# Building a nanobody against a BolA family protein

The target is a BolA family transcriptional regulator from Alphaproteobacteria, and the binder is a nanobody. Everything here is computed, not measured: a structure prediction model supplied the poses, and each effect comes from comparing how it scored the interfaces. Residues are numbered straight along each chain.

Target sequence: MTVKKNIEKKLNNQLQPTLLEVIDESALHAGHAHSRPEGETHFRVRVASSAFNDISRIAAHRMVHDIIKDELSGPIHALSLETIKP

Starting nanobody: QVQLVESGGGLVQAGGSLRLSCAASGNIDDIESMGWYRQTPGSQRELVATIKVRGGSFAGNTNYVDSVKGRFTISGDNAKNTVYLQMSSLKPEDTAVYYCNLELDLEGMKSKLSYWGQGTQVTVSS

A model of the two together, with the target as the first chain:
Amino acid sequence: MTVKKNIEKKLNNQLQPTLLEVIDESALHAGHAHSRPEGETHFRVRVASSAFNDISRIAAHRMVHDIIKDELSGPIHALSLETIKP
Amino acid sequence: QVQLVESGGGLVQAGGSLRLSCAASGNIDDIESMGWYRQTPGSQRELVATIKVRGGSFAGNTNYVDSVKGRFTISGDNAKNTVYLQMSSLKPEDTAVYYCNLELDLEGMKSKLSYWGQGTQVTVSS
Repeated sequence: MTVKKNIEKKLNNQLQPTLLEVIDESALHAGHAHSRPEGETHFRVRVASSAFNDISRIAAHRMVHDIIKDELSGPIHALSLETIKP
Repeated sequence: QVQLVESGGGLVQAGGSLRLSCAASGNIDDIESMGWYRQTPGSQRELVATIKVRGGSFAGNTNYVDSVKGRFTISGDNAKNTVYLQMSSLKPEDTAVYYCNLELDLEGMKSKLSYWGQGTQVTVSS
């Protein structure tokens, strides 16, 4: 299963999001020292979930980070994250 | 929290110029980068230009999508926490909603907090 699909699966299962975008932006960083030819090193994530309703933006960010920390500690070099209250 | 206020969009004829501005305010002490993306209906937001913050200033690397190289210039004013996109030689295919993006580092985290403006419409008529 690709890194993208793992992220999507984990976030869907744990947050039941009303919006989920997981975009592999590795091609935008081609030639960057940390890029790999097969991609999956740079991601942009937008996620909307009612799980974020009564917590701070930083707390929501940490919640998502913890859900996907295996992917973040593995092949991902950079990830941009927007958490959205529906 | 962080707020991004975009300005400078509008209608312009092909070959013309526009300058977009994006002012950031709020808890922005750890800006890693700011930039511009654009989006047409039915598409994902796509990178236009980014500029990194190094040593507390917009002196870091810039990056541009190939289709705007030589025509667009990103710059910033750290004292105002504002970035600009100078757009020249505009083409109808540059028509899109342009979004300001800001990314902050969080201590101990590989993922970046990403903030977006509400967008400003740029329309280039032929």

## 1. Lys110, Ser111 and Leu113

The first mutant carried three edits in CDR3, the binder's longest loop: arginine in place of Lys110, asparagine in place of Ser111 and isoleucine in place of Leu113. Lys110 had reached the backbone of the target's Leu72 and Ile76 with its side chain. Ser111 had hydrogen-bonded to the target's His61 and rested on Leu79, while Leu113 had sat against His61.

After these edits, the predicted affinity for the target was much lower, so the starting design remained the current lead. The model could not settle on a position for any of the new side chains. Arginine keeps lysine's charge but is bulkier, and may not have fitted where lysine did.

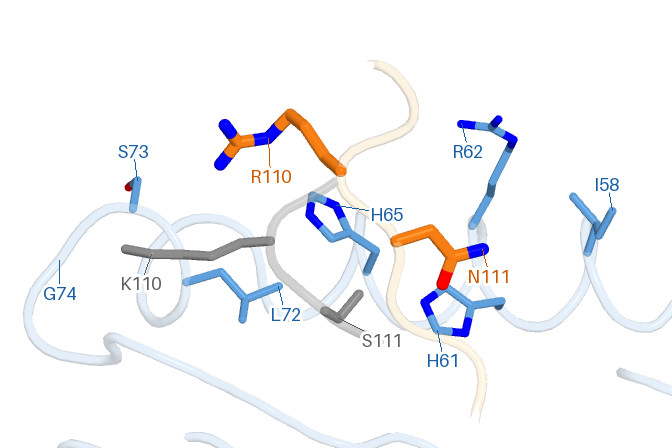
Arginine in place of Lys110 and asparagine in place of Ser111, laid onto the earlier design's pose, near the target's His61, His65 and Leu72 (old side chains gray, new ones orange, target blue). Only one of the repeated predictions is pictured each time, with dashes for its possible hydrogen bonds; only those that persist from model to model count as bonds in the text.

## 2. Ser111 and Lys112

Here alanine went in place of Ser111 and methionine in place of Lys112. Ser111 touched His61 and Leu79 as before. Lys112 met the target through its backbone, which paired with the strand residues Leu79 and Leu81.

A quick pass on this pair of edits: predicted to be about neutral for binding, and neither was carried forward. Ala111 kept its backbone hydrogen bond to His61 and its contact with Leu79, but lost the side-chain bond. Met112 kept the strand pairing, while neighboring Ser114 lost its hydrogen bond to the target's Ser80. The swap at 112 probably cost little because that residue's contacts came from its backbone.

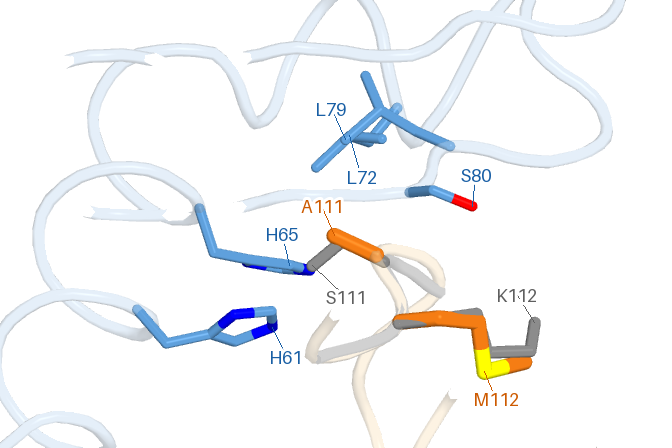
Alanine in place of Ser111 and methionine in place of Lys112, near the target's His61, Leu79 and Ser80.

## 3. Ser114 and Tyr115

This mutant put asparagine in place of Ser114 and glutamate in place of Tyr115, at the end of CDR3. Ser114 was busy: its backbone bonded to the target's Arg57 and paired with Leu81, and its side chain bonded to Ser80. Tyr115 lay against Arg57.

The edits yielded a binder that, compared with the current lead, was predicted to grip the target less firmly. The lead stayed unchanged. Neither new residue had a reliable modelled position. Asparagine is larger than serine, so crowding against the strand is one possible reason.

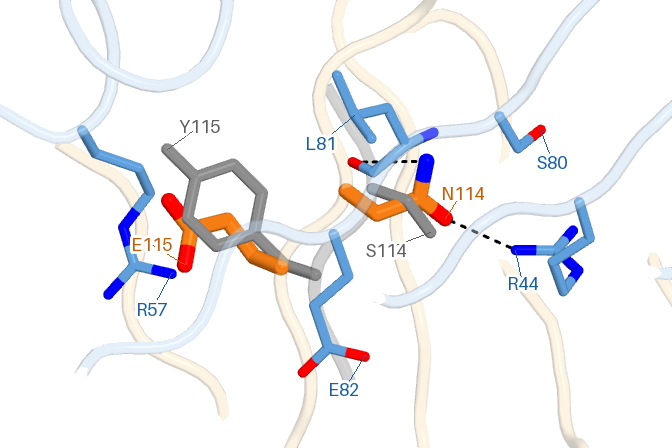
Asparagine in place of Ser114 and glutamate in place of Tyr115, near the target's Arg57, Ser80 and Leu81.

## 4. Ser111, Lys112 and Leu113

Three neighbors changed together: proline in place of Ser111, isoleucine in place of Lys112 and tyrosine in place of Leu113. In the lead, this stretch combined Ser111's bonds to His61, Lys112's backbone pairing with Leu79 and Leu81, and Leu113's contact with His61.

The likely effect of the three edits was that binding got much weaker, by the model's estimate, and none was kept. No dependable contacts could be read for the new residues. Proline's rigid ring restricts the backbone, which may have disturbed a stretch that relies on backbone bonds.

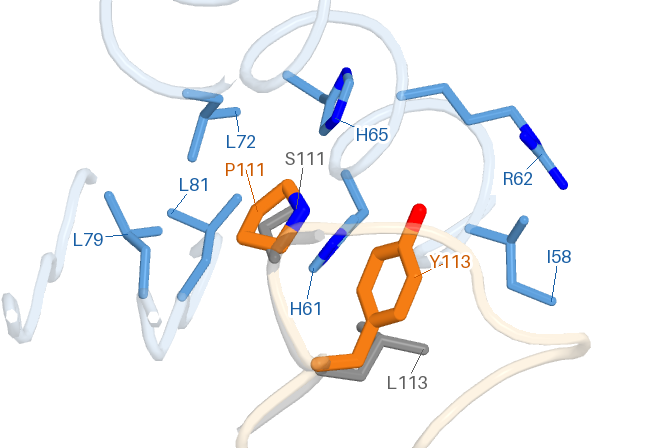
Proline in place of Ser111 and tyrosine in place of Leu113, laid onto the earlier design's pose, near the target's His61, Leu79 and Leu81.

## 5. Met109, Leu113 and Tyr115

Glutamine went in place of both Met109 and Leu113, and tryptophan in place of Tyr115. Met109 had nestled against His61, Arg62 and His65 on a target helix, Leu113 had touched His61, and Tyr115 had covered Arg57.

In this variant, the binder's predicted hold on the target was much weaker, and the lead stood. The model left all three new side chains unplaced. Trading two oily side chains for polar ones may have cost some of the packing against the helix.

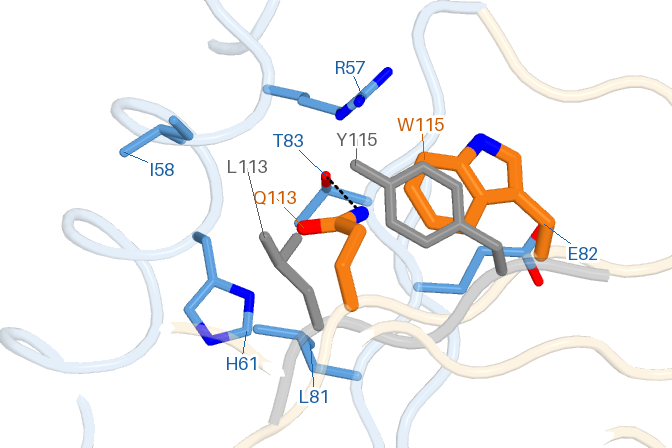
Glutamine in place of Leu113 and tryptophan in place of Tyr115, near the target's Arg57, Ile58 and His61.

## 6. Glu107 and Tyr115

This mutant had serine in place of Glu107 and histidine in place of Tyr115. Glu107, in the middle of CDR3, had no steady contact with the target at this stage; Tyr115 still lay against Arg57.

After the two edits, the predicted affinity for the target was lower, and both were dropped. The new residues had no trustworthy pose. The contacts do not really explain the drop, since Glu107 had none to lose.

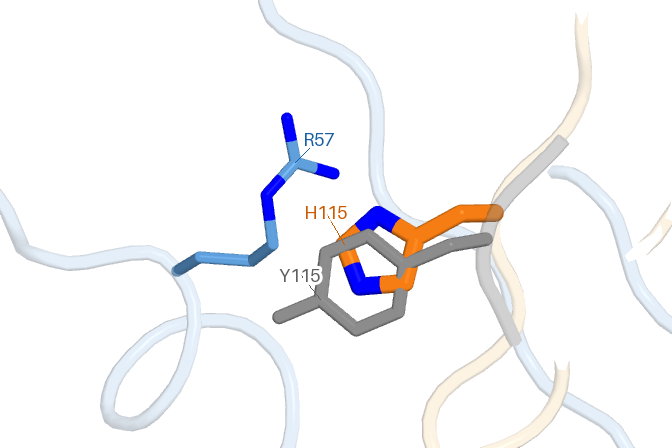
Histidine in place of Tyr115, beside the target's Arg57.

## 7. Lys112 and Tyr115

Tyrosine went in place of Lys112, whose backbone paired with Leu79 and Leu81, and aspartate in place of Tyr115, which rested on Arg57.

A quick pass on this pair: predicted to help binding. Both edits were carried forward, making this mutant the current lead. Tyr112 kept the backbone pairing, and Asp115 formed a salt bridge with the target's Arg57. Elsewhere, Glu107 gained a salt bridge with Arg62 and Ser111 a hydrogen bond to His65, while Ser111 lost its contact with Leu79 and Leu113 its packing on His61. Opposite charges meeting is a plausible source of the gain, though the two edits were not tested apart.

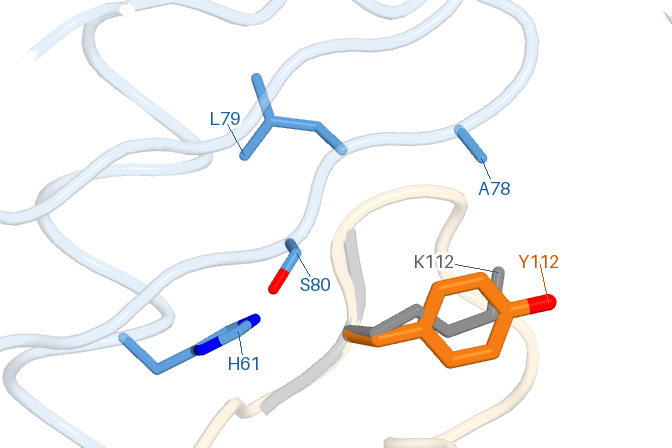
Tyrosine in place of Lys112, near the target's His61, Leu79 and Ser80.

## 8. Tyr112 and Leu113

Valine took the place of Tyr112 and methionine that of Leu113. Tyr112 held the backbone pairing with Leu79 and Leu81; Leu113 now only brushed Arg57, His61 and Leu81.

The edits yielded a binder that, compared with the current lead, was expected to grip the target less firmly. Tyr112 and Leu113 stayed. Neither replacement had a clear modelled position, and the contacts leave the loss unexplained, because Tyr112's recorded bonds came from its backbone, which valine also has.

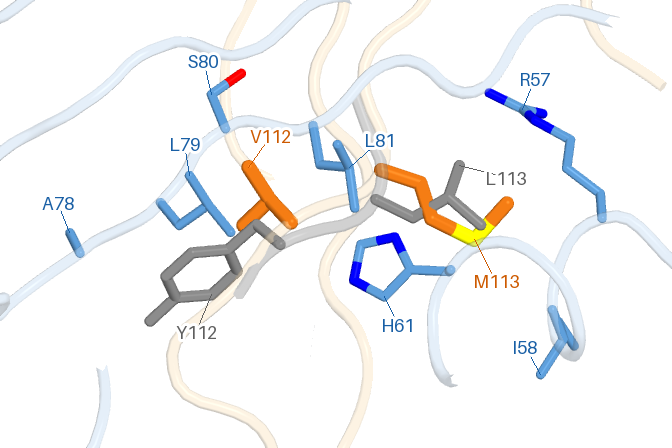
Valine in place of Tyr112 and methionine in place of Leu113, near the target's Arg57, His61 and Leu79.

## 9. Leu106 and Ser114

This mutant paired phenylalanine in place of Leu106 with lysine in place of Ser114. Leu106 packed against His61. Ser114 bonded to Ser80 and paired with Leu81 along the strand.

The likely effect of the two edits was that binding got much weaker, according to the prediction, and the lead held. Their new contacts could not be read with confidence. Lysine is long and positively charged, a doubtful match for a tight spot near the target's Arg57.

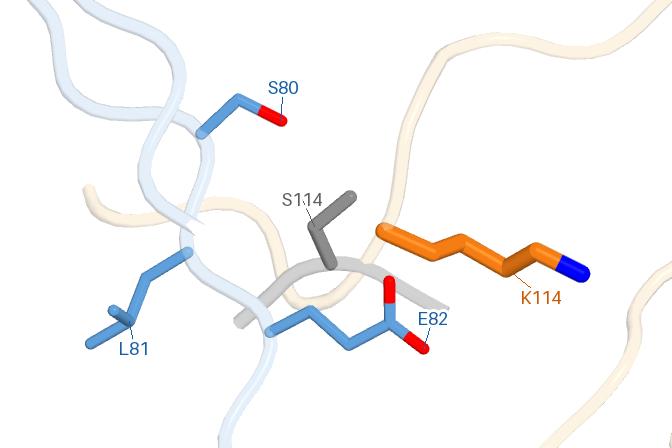
Lysine in place of Ser114, near the target's Ser80, Leu81 and Glu82.

## 10. Leu106, Lys110 and Leu113

Glutamate went in place of Leu106, arginine in place of Lys110 and glycine in place of Leu113. Leu106 packed on His61, and Leu113 brushed the same helix. Lys110 bonded to the backbone of Leu72 and Ile76, and its own backbone now paired with Leu79.

In this variant, the binder's modelled hold on the target was much weaker, so nothing was carried forward. None of the replacements settled into a definite pose. Two oily side chains were gone, one swapped for a charge and one for nothing at all, which may have thinned the contact with the helix.

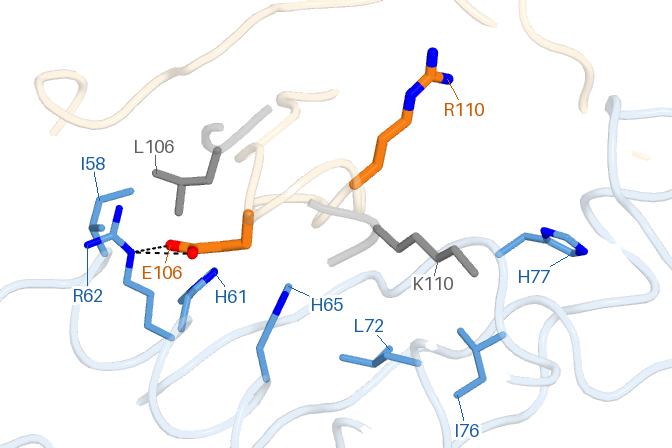
Arginine in place of Lys110 and glutamate in place of Leu106, near the target's His61, Leu72 and Ile76.

## 11. Met109 and Leu113

Leucine replaced Met109, which packed on His65, and serine went in place of Leu113, still only brushing Arg57, His61 and Leu81.

After these edits, the predicted affinity for the target was much lower, and the lead was unchanged. The model was unsure where either new side chain went. Serine is small and polar, so it probably offered the helix less to pack on; how much leucine contributed is unclear.

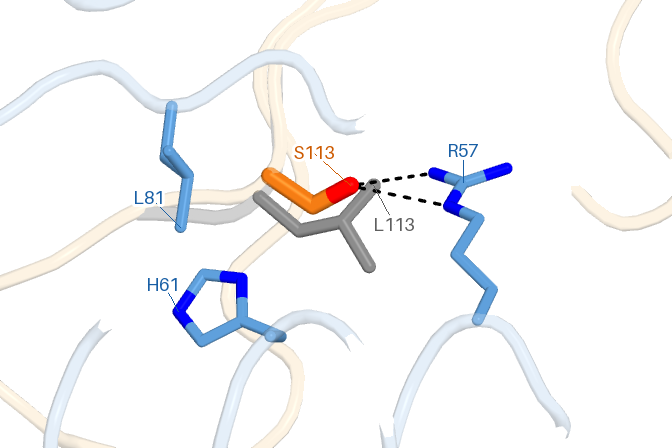
Serine in place of Leu113, near the target's Arg57, His61 and Leu81.

## 12. Glu107, Met109 and Ser111

This mutant had aspartate in place of Glu107, threonine in place of Met109 and lysine in place of Ser111. Glu107 made the salt bridge with Arg62, Met109 packed on His65, and Ser111 bonded to His61 and His65.

A quick pass on the three edits: predicted to hurt binding badly. All were set aside, with no firm positions for the new residues. Aspartate keeps the negative charge on a shorter side chain, so it may not have reached Arg62.

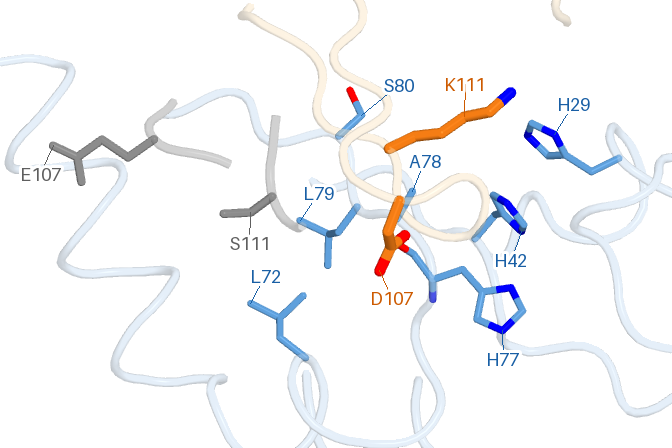
Lysine in place of Ser111 and aspartate in place of Glu107, laid onto the earlier design's pose, near the target's Leu72, His77 and Leu79.

## 13. Glu103 and Leu113

Aspartate went in place of Glu103, which hydrogen-bonded to Ser80, and methionine in place of Leu113, which had little more than grazing contact.

The edits yielded a binder predicted to grip the target more firmly than the current lead, and it became the new lead with both edits. Asp103 kept the bond to Ser80 and added a salt bridge with the target's Arg44, to which the binder's Asn101 now also bonded. Met113 packed on Arg57, Ile58 and His61. In exchange, Glu107 lost its salt bridge with Arg62, and Ser111 its backbone bond to His61. Methionine's long, flexible, oily side chain may suit this helix, but the gain belongs to the pair.

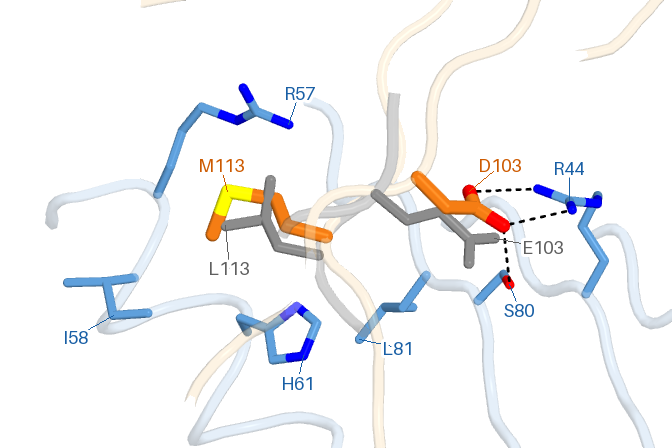
Methionine in place of Leu113 and aspartate in place of Glu103, near the target's Arg44, Arg57 and His61.

## 14. Leu106, Met109 and Ser114

Serine went in place of Leu106, leucine in place of Met109 and arginine in place of Ser114. Leu106 packed on Ile58 and His61, and Met109 on His61, Arg62 and His65. Ser114 now bonded to Arg44 as well as pairing with Leu81.

The likely effect of these edits was that binding got much weaker, in the model's view, and the lead was kept. The new side chains had no convincing placement. Arginine at 114 would bring a positive charge towards the target's own Arg44, a likely source of repulsion.

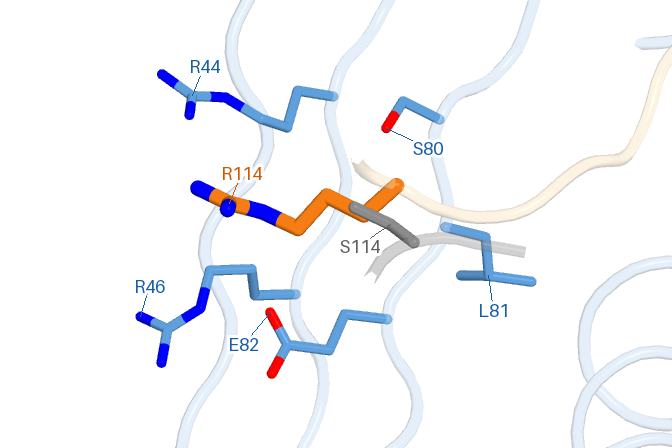
Arginine in place of Ser114, near the target's Arg44, Leu81 and Glu82.

## 15. Asn101 and Met113

Aspartate took the place of Asn101, which bonded to Arg44, and phenylalanine that of Met113, which packed on Arg57, Ile58 and His61.

In this variant, the binder's predicted hold on the target was much weaker, and both original residues stayed. Neither newcomer had a well-defined pose. Phenylalanine's ring is stiffer than methionine's chain and may not have fitted the same surface; the contacts do not show why a negative charge near Arg44 failed to compensate.

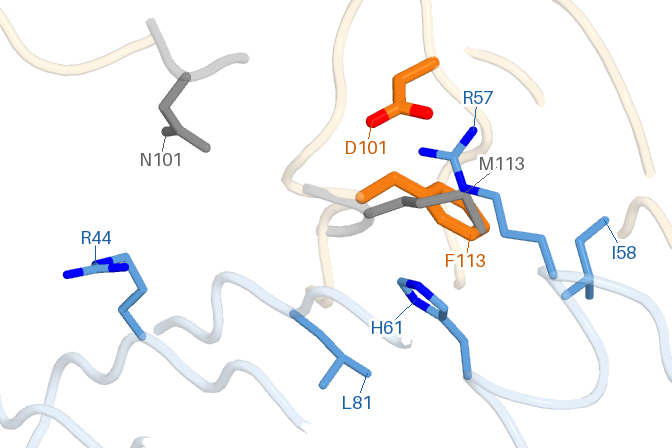
Phenylalanine in place of Met113 and aspartate in place of Asn101, near the target's Arg44, Ile58 and His61.

## 16. Asp103 and Tyr112

Here valine went in place of Asp103 and asparagine in place of Tyr112. Asp103 held the salt bridge with Arg44 and the bond to Ser80; Tyr112 kept up the backbone pairing with Leu79 and Leu81.

After the two edits, the predicted affinity for the target was much lower, and neither was adopted. The model gave no stable picture of the new contacts. Valine has no charge to offer Arg44, which probably accounts for part of the loss.

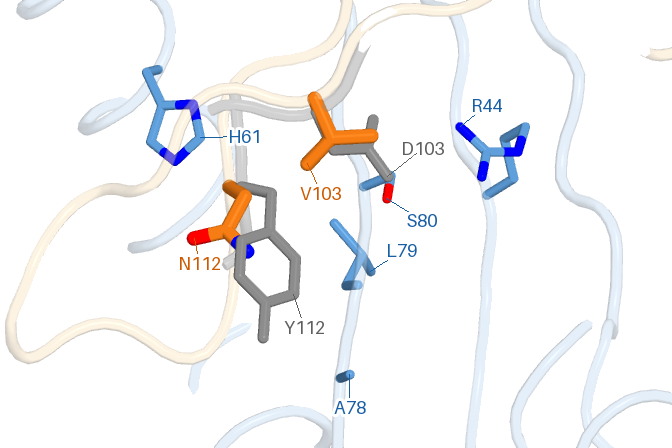
Asparagine in place of Tyr112 and valine in place of Asp103, near the target's Arg44, Leu79 and Ser80.

## 17. Ser57, Ser111 and Asp115

This mutant put arginine in place of the binder's Ser57, in CDR2, with tyrosine in place of both Ser111 and Asp115. Ser57 had no steady contact. Ser111 bonded to His61 and touched Leu79, and Asp115 held the salt bridge with the target's Arg57.

A quick pass on the three edits: predicted to help binding, and all were carried into a new lead. Tyr111 bonded to the backbone of His61 and His65 through its side chain and packed on both, as well as on Leu72, Leu79 and Leu81. Tyr115 lay against the target's Arg57 again, giving up the salt bridge, while the binder's new Arg57 touched nothing steadily. Glu107 regained its salt bridge with Arg62, but Leu106 and Met109 lost their packing on His61. Tyrosine's large ring and polar end probably suit the mixed surface around 111.

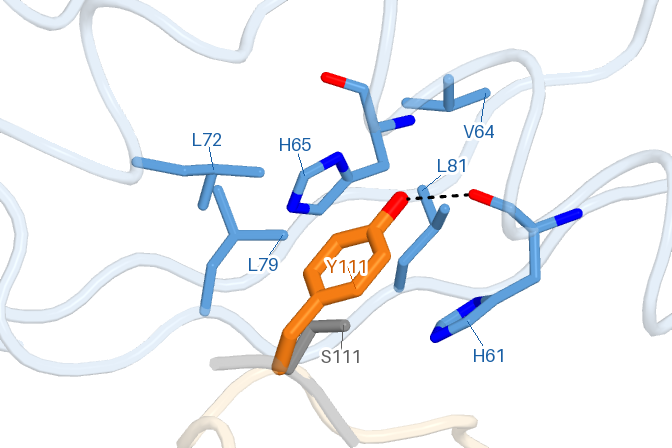
Tyrosine in place of Ser111, near the target's His61, His65, Leu72 and Leu79.

## 18. Asp103, Tyr111 and Met113

Glutamine went in place of Asp103, histidine in place of Tyr111 and glutamate in place of Met113. These residues held, in turn, the salt bridge with Arg44, the broad contact across His61, His65 and the nearby leucines, and the packing on Arg57, Ile58 and His61.

The edits yielded a binder that, compared with the current lead, was predicted to grip the target far less firmly, so the lead was retained. No new contact could be trusted. Glutamine is similar in shape to an acid but uncharged, so the attraction to Arg44 was probably lost.

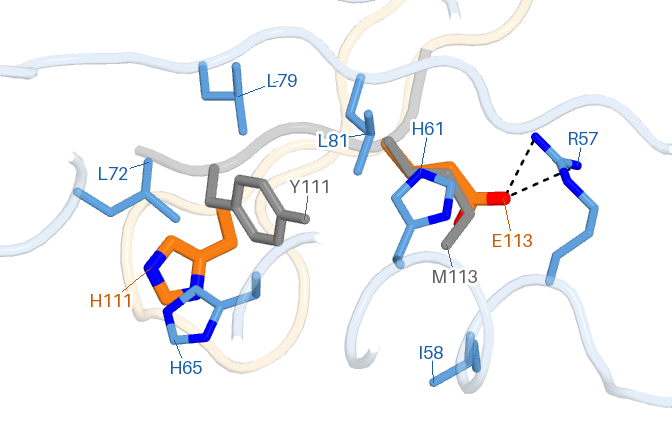
Histidine in place of Tyr111 and glutamate in place of Met113, near the target's Arg57, His61 and His65.

## 19. Asp103, Tyr111 and Tyr112

Leucine went in place of Asp103, and arginine in place of both Tyr111 and Tyr112. Asp103 and Tyr111 had the roles just described; Tyr112 paired with Leu79 and Leu81 through its backbone and also packed on Ser80.

The likely effect was that binding got much weaker, as computed, and the lead stood. The new side chains had no reliable pose. The edits removed a negative charge and added two positive ones facing a surface already rich in arginine, so repulsion is a reasonable guess.

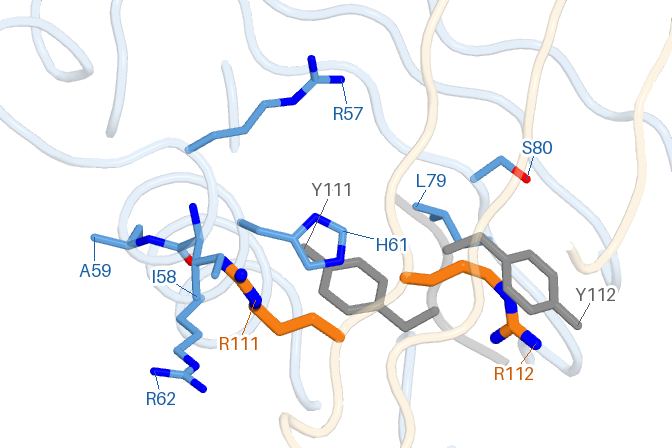
Arginine in place of Tyr111 and Tyr112, laid onto the earlier design's pose, near the target's His61, Arg62 and Leu79.

## The final design

The best design was the mutant from section 17. It differed from the start by Arg57, Asp103, Tyr111, Tyr112 and Met113, with Tyr115 back to its original identity. It was predicted to bind far better than the starting nanobody, though the model was only moderately confident in the interface.

Final nanobody: QVQLVESGGGLVQAGGSLRLSCAASGNIDDIESMGWYRQTPGSQRELVATIKVRGGRFAGNTNYVDSVKGRFTISGDNAKNTVYLQMSSLKPEDTAVYYCNLDLDLEGMKYYMSYWGQGTQVTVSS

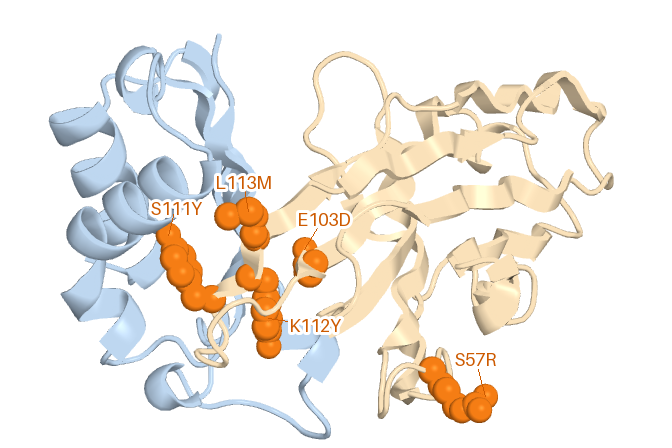
The whole final complex, with the target in pale blue, the binder in pale orange and the side chains that differ from the start as orange spheres.

## What this target wants from a binder

The predictions favor a CDR3 that lines up along the target's strand at Leu79 to Leu81 while its side chains reach the helix around His61. At 111, they favor a large aromatic with a polar end: tyrosine came in with a winning set, alanine was no better than serine, and asparagine, proline, lysine, histidine and arginine all appeared in losing ones. Position 112 works mainly through its backbone. Tyrosine fared well there and methionine was tolerated, but isoleucine, valine, asparagine and arginine sat in weaker mutants.

The target's arginines favor acids in the right places. Position 103 should carry one, preferably aspartate, to meet Arg44, and Glu107 looks worth keeping for Arg62. At 115, both tyrosine and aspartate appeared in improved designs, so either may suit Arg57, but glutamate did not share that success.

Small Ser114 is best left alone, since asparagine, lysine and arginine there all came with losses. So is Lys110, where arginine lost twice. For the helix, the predictions favor oily, flexible side chains: leucine at 106, methionine at 109 and methionine at 113, although Met113 also featured in one weaker mutant. Polar, stiff or missing side chains at 113 are best avoided. Most edits were tested in groups, so these are leanings, not proof for any single residue.